User: The target is a bacterial DUF86 domain-containing protein: MQRDEAYLLDMLLSSRDAQSVVAQLTREQFQSSRIHQLASLKAIETIGEAASRISDAFRAEHPEIPWHEIIGMRNRLIHAYFEVDIEKVWETIQDDLPPLIDHLQLLVPPEEP
The starting antibody Fv is: VH: QVQLVQSGAEVKKPGASVKVSCKASGYTFTDYAINWMRQAPGQGLEWMGWIRPDNGQTTYADKFQGRVTFTLDTSISTAYMELSRLRSDDTAVYYCARALSPQYIMIAAYWGQGTLVTVSS VL: DVVMTQSPLSLPVTLGQPASISCRSSQSLVSEFGYLLLHWYLQKPGQSPQLLIYLGSKRFSGVPDRFSGSGSGTDFTLKISRVEAEDVGVYYCMQNRRRRGTFGQGTKLEIK

Co-folded model of the target and the binder:
Amino acid sequence: MQRDEAYLLDMLLSSRDAQSVVAQLTREQFQSSRIHQLASLKAIETIGEAASRISDAFRAEHPEIPWHEIIGMRNRLIHAYFEVDIEKVWETIQDDLPPLIDHLQLLVPPEEP
Amino acid sequence: QVQLVQSGAEVKKPGASVKVSCKASGYTFTDYAINWMRQAPGQGLEWMGWIRPDNGQTTYADKFQGRVTFTLDTSISTAYMELSRLRSDDTAVYYCARALSPQYIMIAAYWGQGTLVTVSS
Amino acid sequence: DVVMTQSPLSLPVTLGQPASISCRSSQSLVSEFGYLLLHWYLQKPGQSPQLLIYLGSKRFSGVPDRFSGSGSGTDFTLKISRVEAEDVGVYYCMQNRRRRGTFGQGTKLEIK
Repeated sequence: MQRDEAYLLDMLLSSRDAQSVVAQLTREQFQSSRIHQLASLKAIETIGEAASRISDAFRAEHPEIPWHEIIGMRNRLIHAYFEVDIEKVWETIQDDLPPLIDHLQLLVPPEEP
Repeated sequence: QVQLVQSGAEVKKPGASVKVSCKASGYTFTDYAINWMRQAPGQGLEWMGWIRPDNGQTTYADKFQGRVTFTLDTSISTAYMELSRLRSDDTAVYYCARALSPQYIMIAAYWGQGTLVTVSS
Repeated sequence: DVVMTQSPLSLPVTLGQPASISCRSSQSLVSEFGYLLLHWYLQKPGQSPQLLIYLGSKRFSGVPDRFSGSGSGTDFTLKISRVEAEDVGVYYCMQNRRRRGTFGQGTKLEIK
């Protein structure tokens, strides 16, 4: 239970990191910046790894979080020969991280107001 | 309560510009994105873009890119939409809307009353 | 751009009967994590639009539970279990994939 909270915090902070990496970029700028692409991918992988370490009991209690999809996303983003799907990395940050952060904030004790 | 109050109706000639204001109250203005939509008479809704008050970042729909500008005055909790080089087919009711949450920037939860802009010669 | 197609465009319904409105997109609106990037709005006569359903199925605050949203992939449905007089208006679906928005054409719901 306390261990699950630590992994939930890891997921939340890494999600915010991924948003921060691309916050001032256009899609076109992201597509031309390998440094931002690699940083974003690393943050996404960290989210998935933390999710995989959360207990089965906790995940069953919180079906509003898409555990399976989060845990498996690295494999979906990397094709043969470690070719990264840059478009899907961008789309994941734009479309998936906002609702995930909203859900995680409800499960992790708030930081100081 | 969240409230968005827009400026009054305007009549413009083709080639002119219009600037619509959207004054927000009942929440922390800088926490939520503002979306802009329009609706031509008898027609459906059309998304024009959004602006984030915390950093000024904007996205404009392709149709309006180059003619529309979103700006803010955070000191009076007001968003602005300026549309230039007006044409008769820009005649519409223009709406501002506040996002549902800081994270859901494009889910328009609270809407202004609309501003009719008429473009006629 | 993602094209949104609603059907029907006009929907006359008997008071107290169910109604169903369909929305089809030209691209999948299911995000990588399975979120539904599709929202429903109602514009009552003479009023500004109001949010009904977001993320495919979540009801906005104050929306009666007779409204429900469902869907997957490119096909989405708004259902009203029992139409009331106050439900008259134009219903719009709206997508926001990649932080860019497109509305459907609207479905005008009328009481017969």
Where do they meet?

Advisor: At a mostly helical site. HC and LC mark the antibody's heavy and light chains, unprefixed residues are the target's, and numbering is sequential along each chain. CDR-L1 covers Asp96 and a patch around Pro66, Ile70 and Met73. CDR-L3 meets Glu91, Gln94 and Asp95, while CDR-H3 reaches Gln19, Pro98, Pro99, Ile101 and Asp102. All structures and effects here are computed, not measured by experiment.

User: Does the LC Glu32→Asn mutant outperform the starting design?

Advisor: Yes, it is predicted to bind better, and it becomes the parent for further edits. This CDR-L1 position trades salt bridges with Arg76 and Lys88 for hydrogen bonds to Thr92 and the Lys88 backbone, plus contact with Met73. LC Arg98 also gains a salt bridge to Glu87. A short, neutral amide seems to fit better than the acid.

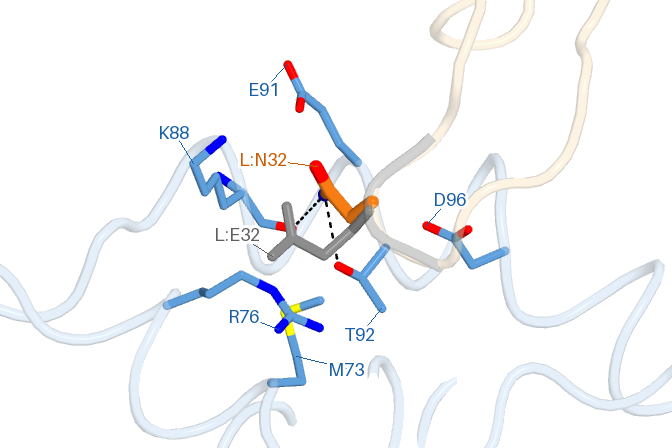
LC Glu32→Asn near Met73, Arg76, Lys88 and Thr92, with the old side chain gray, the new one orange and target residues blue. These views use one predicted model apiece and draw its polar contacts as dashes; the text goes by what most predictions agree on, which may be fewer bonds.

User: Determine whether binding rises after LC Tyr35→Thr.

Advisor: No, predicted binding falls. The CDR-L1 tyrosine lies against Pro66, Asp96 and Pro99 and hydrogen-bonds to the Leu100 backbone. Threonine only grazes Asp96 and Pro99, probably being too short to span this surface.

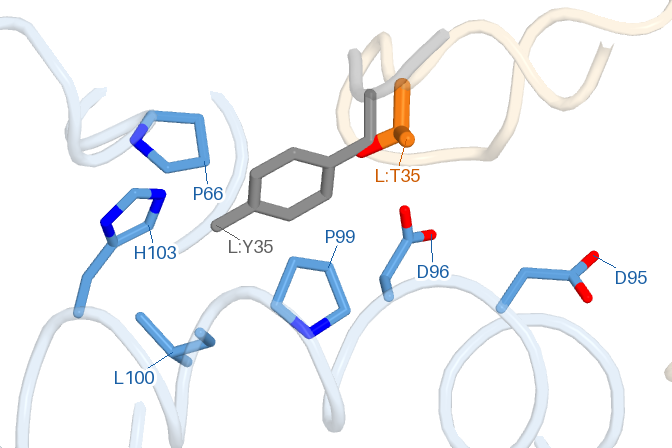
LC Tyr35→Thr beside Pro66, Asp96, Pro99 and Leu100.

User: Consider LC Phe33→Ile. Does it raise, lower or preserve binding?

Advisor: It lowers predicted binding sharply. The CDR-L1 phenylalanine nestles among Pro66, Glu69, Ile70, Met73, Thr92 and Asp96. Isoleucine keeps these except Thr92, while LC Asn32 shifts its hydrogen bonding from Lys88 to Arg76. A branched chain may fill the space less well than a flat ring.

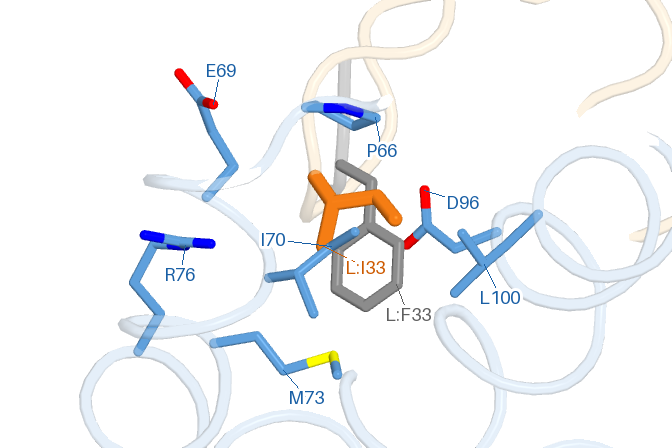
LC Phe33→Ile among Pro66, Glu69, Ile70 and Met73.

User: Does LC Tyr35→Ile outperform the parent?

Advisor: No, it is predicted to underperform by a wide margin. Isoleucine retains only Pro99, losing Pro66, Asp96 and the bond to Leu100. Hydrophobicity apparently cannot replace the ring's reach.

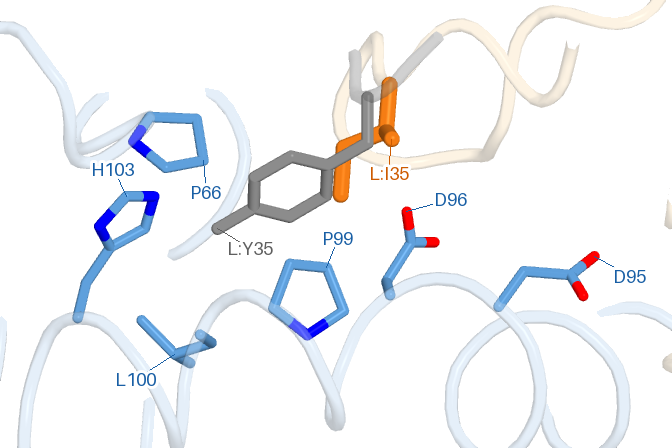
LC Tyr35→Ile beside Pro66, Asp96, Pro99 and Leu100.

User: Does binding rise after LC Phe33→Arg?

Advisor: No, computed binding falls steeply. The mutant cannot be placed reliably on the target, so its contacts are unknown. Burying a charge where the ring meets Ile70 and Met73 is plausibly costly.

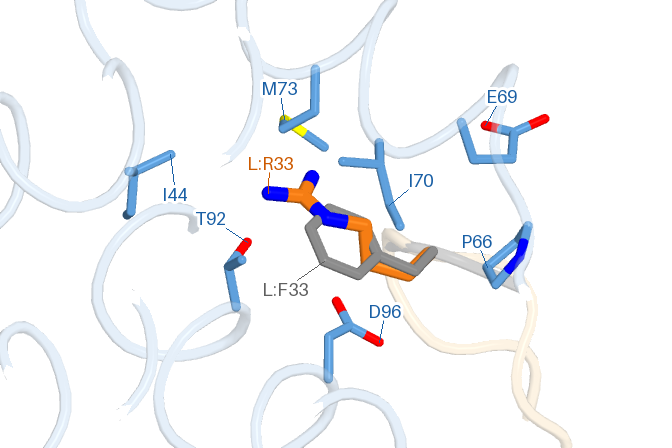
LC Phe33→Arg with Pro66, Glu69, Ile70 and Met73.

User: Consider HC Gln57→Trp/HC Gln103→Met. Is binding raised, lowered or preserved?

Advisor: It is predicted to be much lower. In CDR-H2, HC Gln57 only brushes Ala23 and Leu25, whereas tryptophan rests on Gln24, Leu25 and Thr26. In CDR-H3, methionine touches Gln19 and Pro98 but loses glutamine's hydrogen bond to Gln19 and its contact with Ile101. Those losses may matter, but the paired edits prevent assigning blame.

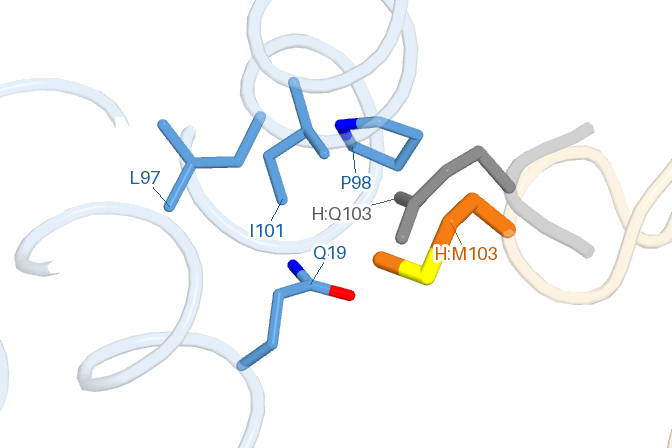
HC Gln103→Met near Gln19, Pro98 and Ile101.

User: Does HC Gln103→Ile bind better than the parent?

Advisor: No, it is expected to bind far worse. Isoleucine keeps Pro98 and Ile101 but cannot hydrogen-bond to Gln19. That bond therefore looks important, which also fits the methionine mutant.

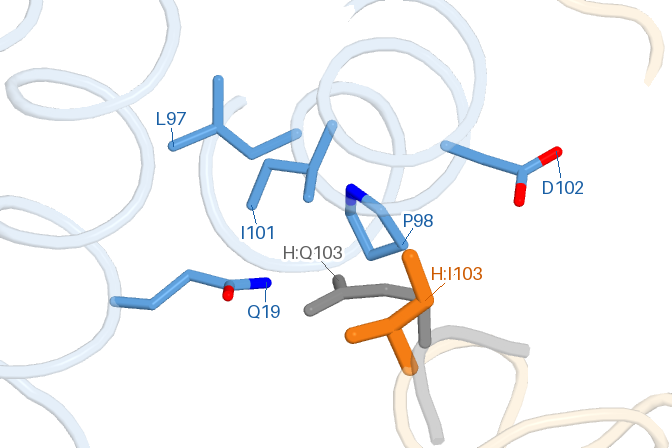
HC Gln103→Ile near Gln19, Pro98 and Ile101.

User: Determine whether binding rises after HC Tyr104→Arg.

Advisor: No, predicted binding stays about flat, and the parent is kept. Arginine preserves this CDR-H3 tyrosine's contacts with Pro99 and Asp102, adding a salt bridge to Asp102 and a hydrogen bond to His103. Elsewhere, LC Arg98 comes near the like-charged Arg27. That repulsion, or the cost of shedding water, may offset the gains.

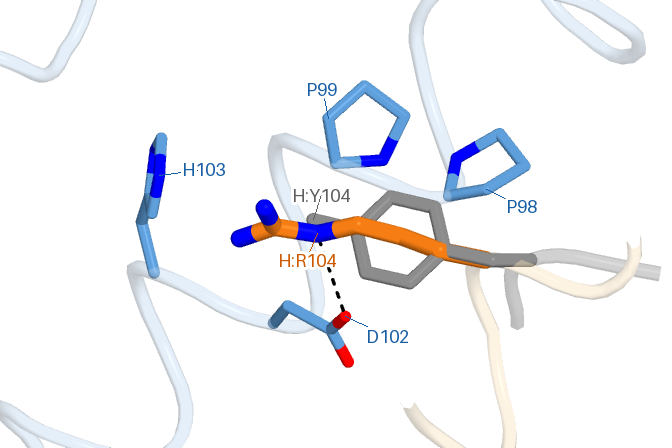
HC Tyr104→Arg beside Pro99, Asp102 and His103.

User: Does LC Phe33→Thr raise, lower or preserve binding?

Advisor: It greatly lowers modelled binding. Threonine adds a hydrogen bond to Asp96 but loses Pro66 and Thr92, and LC Asn32 loses its bond to the Lys88 backbone. A small polar group seems a poor substitute for the ring's broad surface.

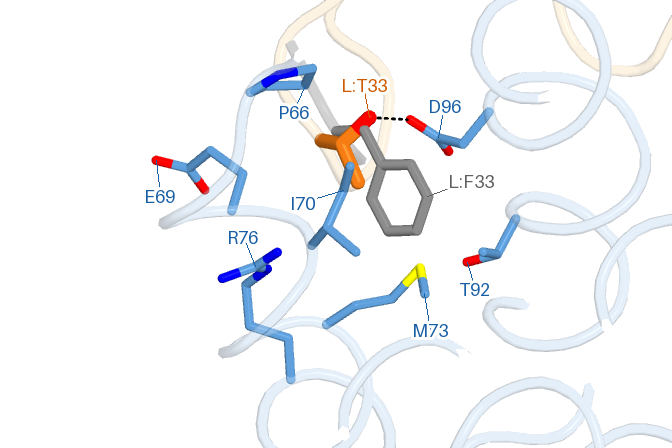
LC Phe33→Thr among Pro66, Ile70, Thr92 and Asp96.

User: Does the LC Ser31→Lys mutant outperform the parent?

Advisor: No, its predicted binding is far weaker. This CDR-L1 serine hydrogen-bonds to Asp96, while the lysine mutant has no dependable modelled arrangement. Although its charge complements the nearby acids, lysine may simply be too long.

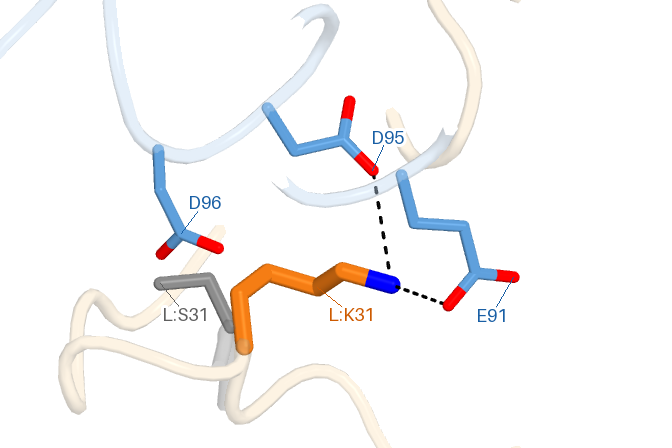
LC Ser31→Lys with Glu91, Asp95 and Asp96.

User: Does binding rise after LC Ser31→His/LC Phe33→Leu?

Advisor: No, it falls heavily in the prediction. Histidine keeps a hydrogen bond to Asp96 and adds one to Glu91, while leucine gains Leu100 but loses Pro66 and Thr92. Around them, LC Asn32 switches from Lys88 to Arg76, LC Tyr35 bonds to His103, and LC Arg98 loses its Glu87 salt bridge. Losing the phenyl ring is a plausible cause, though neither edit is isolated.

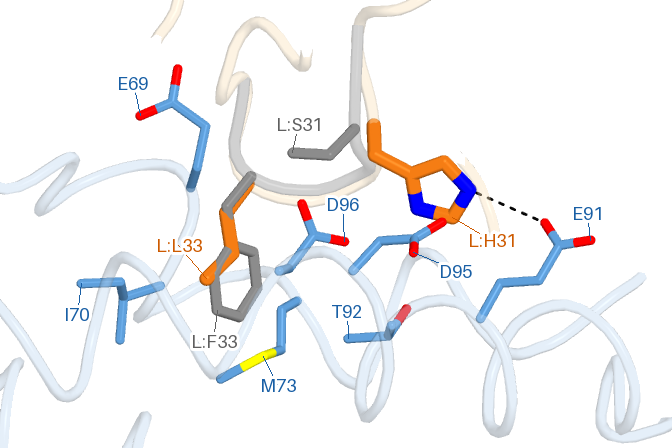
LC Ser31→His/LC Phe33→Leu near Ile70, Met73, Glu91 and Asp96.

User: Consider HC Tyr104→Glu. Does it raise, lower or preserve binding?

Advisor: It raises predicted binding, and this mutant becomes the parent. Where tyrosine touches Pro99 and Asp102, glutamate lies along Pro98 and Pro99 with its charge close to Asp102. Neighbouring acids should repel, so the contacts do not readily explain the gain.

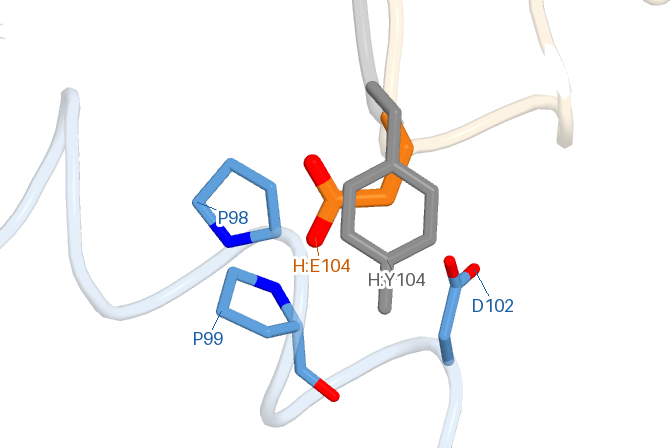
HC Tyr104→Glu beside Pro98, Pro99 and Asp102.

User: Does LC Arg98→Leu/LC Arg99→His outperform that parent?

Advisor: Yes, it is predicted to bind better, and both CDR-L3 edits carry forward. Leucine gives up salt bridges to Glu87 and Glu91 but removes the positive charge near Arg27, rests against Glu91 and Gln94, and keeps the backbone hydrogen bond to Asp95. Histidine hydrogen-bonds to the side chain and backbone of Gln94, which the parent's LC Arg99 merely touches. HC Glu104 loses contact with Pro98. Reduced repulsion, the new bonds or both could account for the improvement.

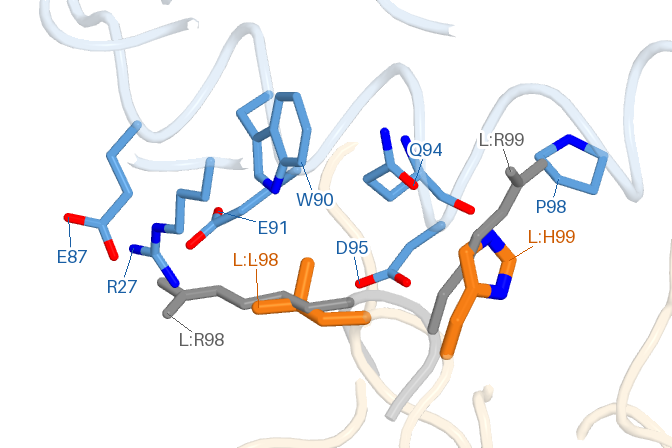
LC Arg98→Leu/LC Arg99→His near Arg27, Glu87, Glu91, Gln94 and Asp95.

User: Determine whether binding rises after LC Tyr35→Phe.

Advisor: No, computed binding is about level, so tyrosine stays. In this parent it contacts Pro66, Asp96, Pro99 and Leu100 without a hydrogen bond. Phenylalanine keeps all of these and adds His103. Taken with the threonine and isoleucine mutants, this suggests that the ring matters and the hydroxyl is dispensable.

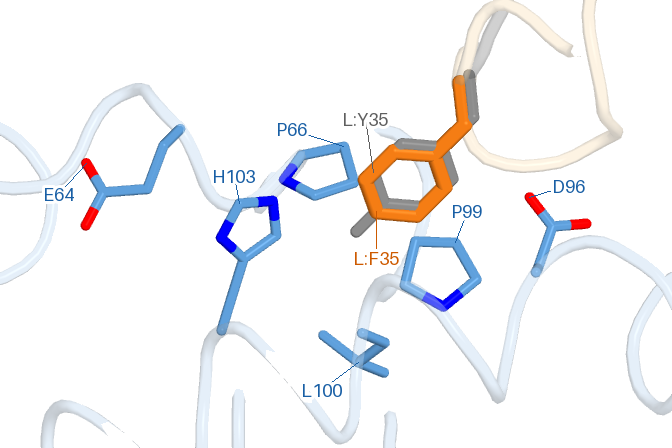
LC Tyr35→Phe beside Pro66, Pro99, Leu100 and His103.

User: Consider LC Ser31→Glu. Is binding raised, lowered or preserved?

Advisor: It is predicted to be far lower. No trustworthy placement emerges to show what replaces serine's bond to Asp96. Repulsion from nearby acids is possible, but lysine also fares badly, so size may be the shared problem.

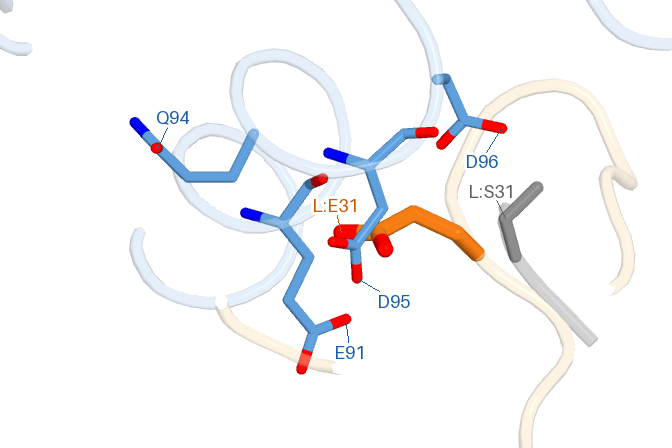
LC Ser31→Glu laid onto the parent's pose, with Glu91, Gln94, Asp95 and Asp96.

User: Which design comes out best overall?

Advisor: The one carrying LC Glu32→Asn/HC Tyr104→Glu/LC Arg98→Leu/LC Arg99→His. It is predicted to bind far better than the start, with a confidently modelled interface. Its sequence is: VH: QVQLVQSGAEVKKPGASVKVSCKASGYTFTDYAINWMRQAPGQGLEWMGWIRPDNGQTTYADKFQGRVTFTLDTSISTAYMELSRLRSDDTAVYYCARALSPQEIMIAAYWGQGTLVTVSS VL: DVVMTQSPLSLPVTLGQPASISCRSSQSLVSNFGYLLLHWYLQKPGQSPQLLIYLGSKRFSGVPDRFSGSGSGTDFTLKISRVEAEDVGVYYCMQNRLHRGTFGQGTKLEIK

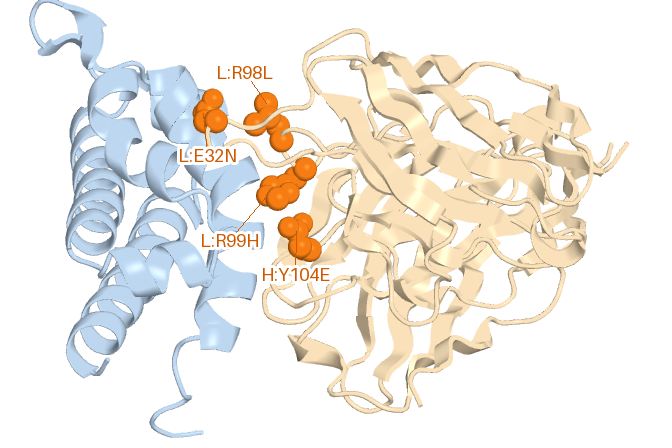
The whole final complex, with the target pale blue, the binder pale orange and side chains that differ from the start as orange spheres.

User: What does this target want from a binder?

Advisor: The predictions favor a close-fitting CDR-L1 around Asp96. That means a small serine at LC 31 to bond with it, a neutral asparagine at LC 32 for Thr92 and the Lys88 backbone, phenylalanine at LC 33 against Pro66, Ile70 and Met73, and tyrosine or phenylalanine at LC 35 across Pro66 and Pro99.

In CDR-H3, they favor glutamine at HC 103, bonded to Gln19. HC 104 is more tolerant, with glutamate the best tried, for unclear reasons. In CDR-L3, leucine at LC 98 and histidine at LC 99 are favored as a pair beside Gln94. HC Ser101, LC Leu37 and LC Arg97 contact Asp102, Asp95 and Glu91 respectively, but their importance is untested.

The predictions argue against long charged side chains at LC 31, nonaromatic replacements at LC 33 or LC 35, and hydrophobic ones at HC 103. They also caution against chasing salt bridges, since shape and well-placed hydrogen bonds appear to count for more on this acidic surface.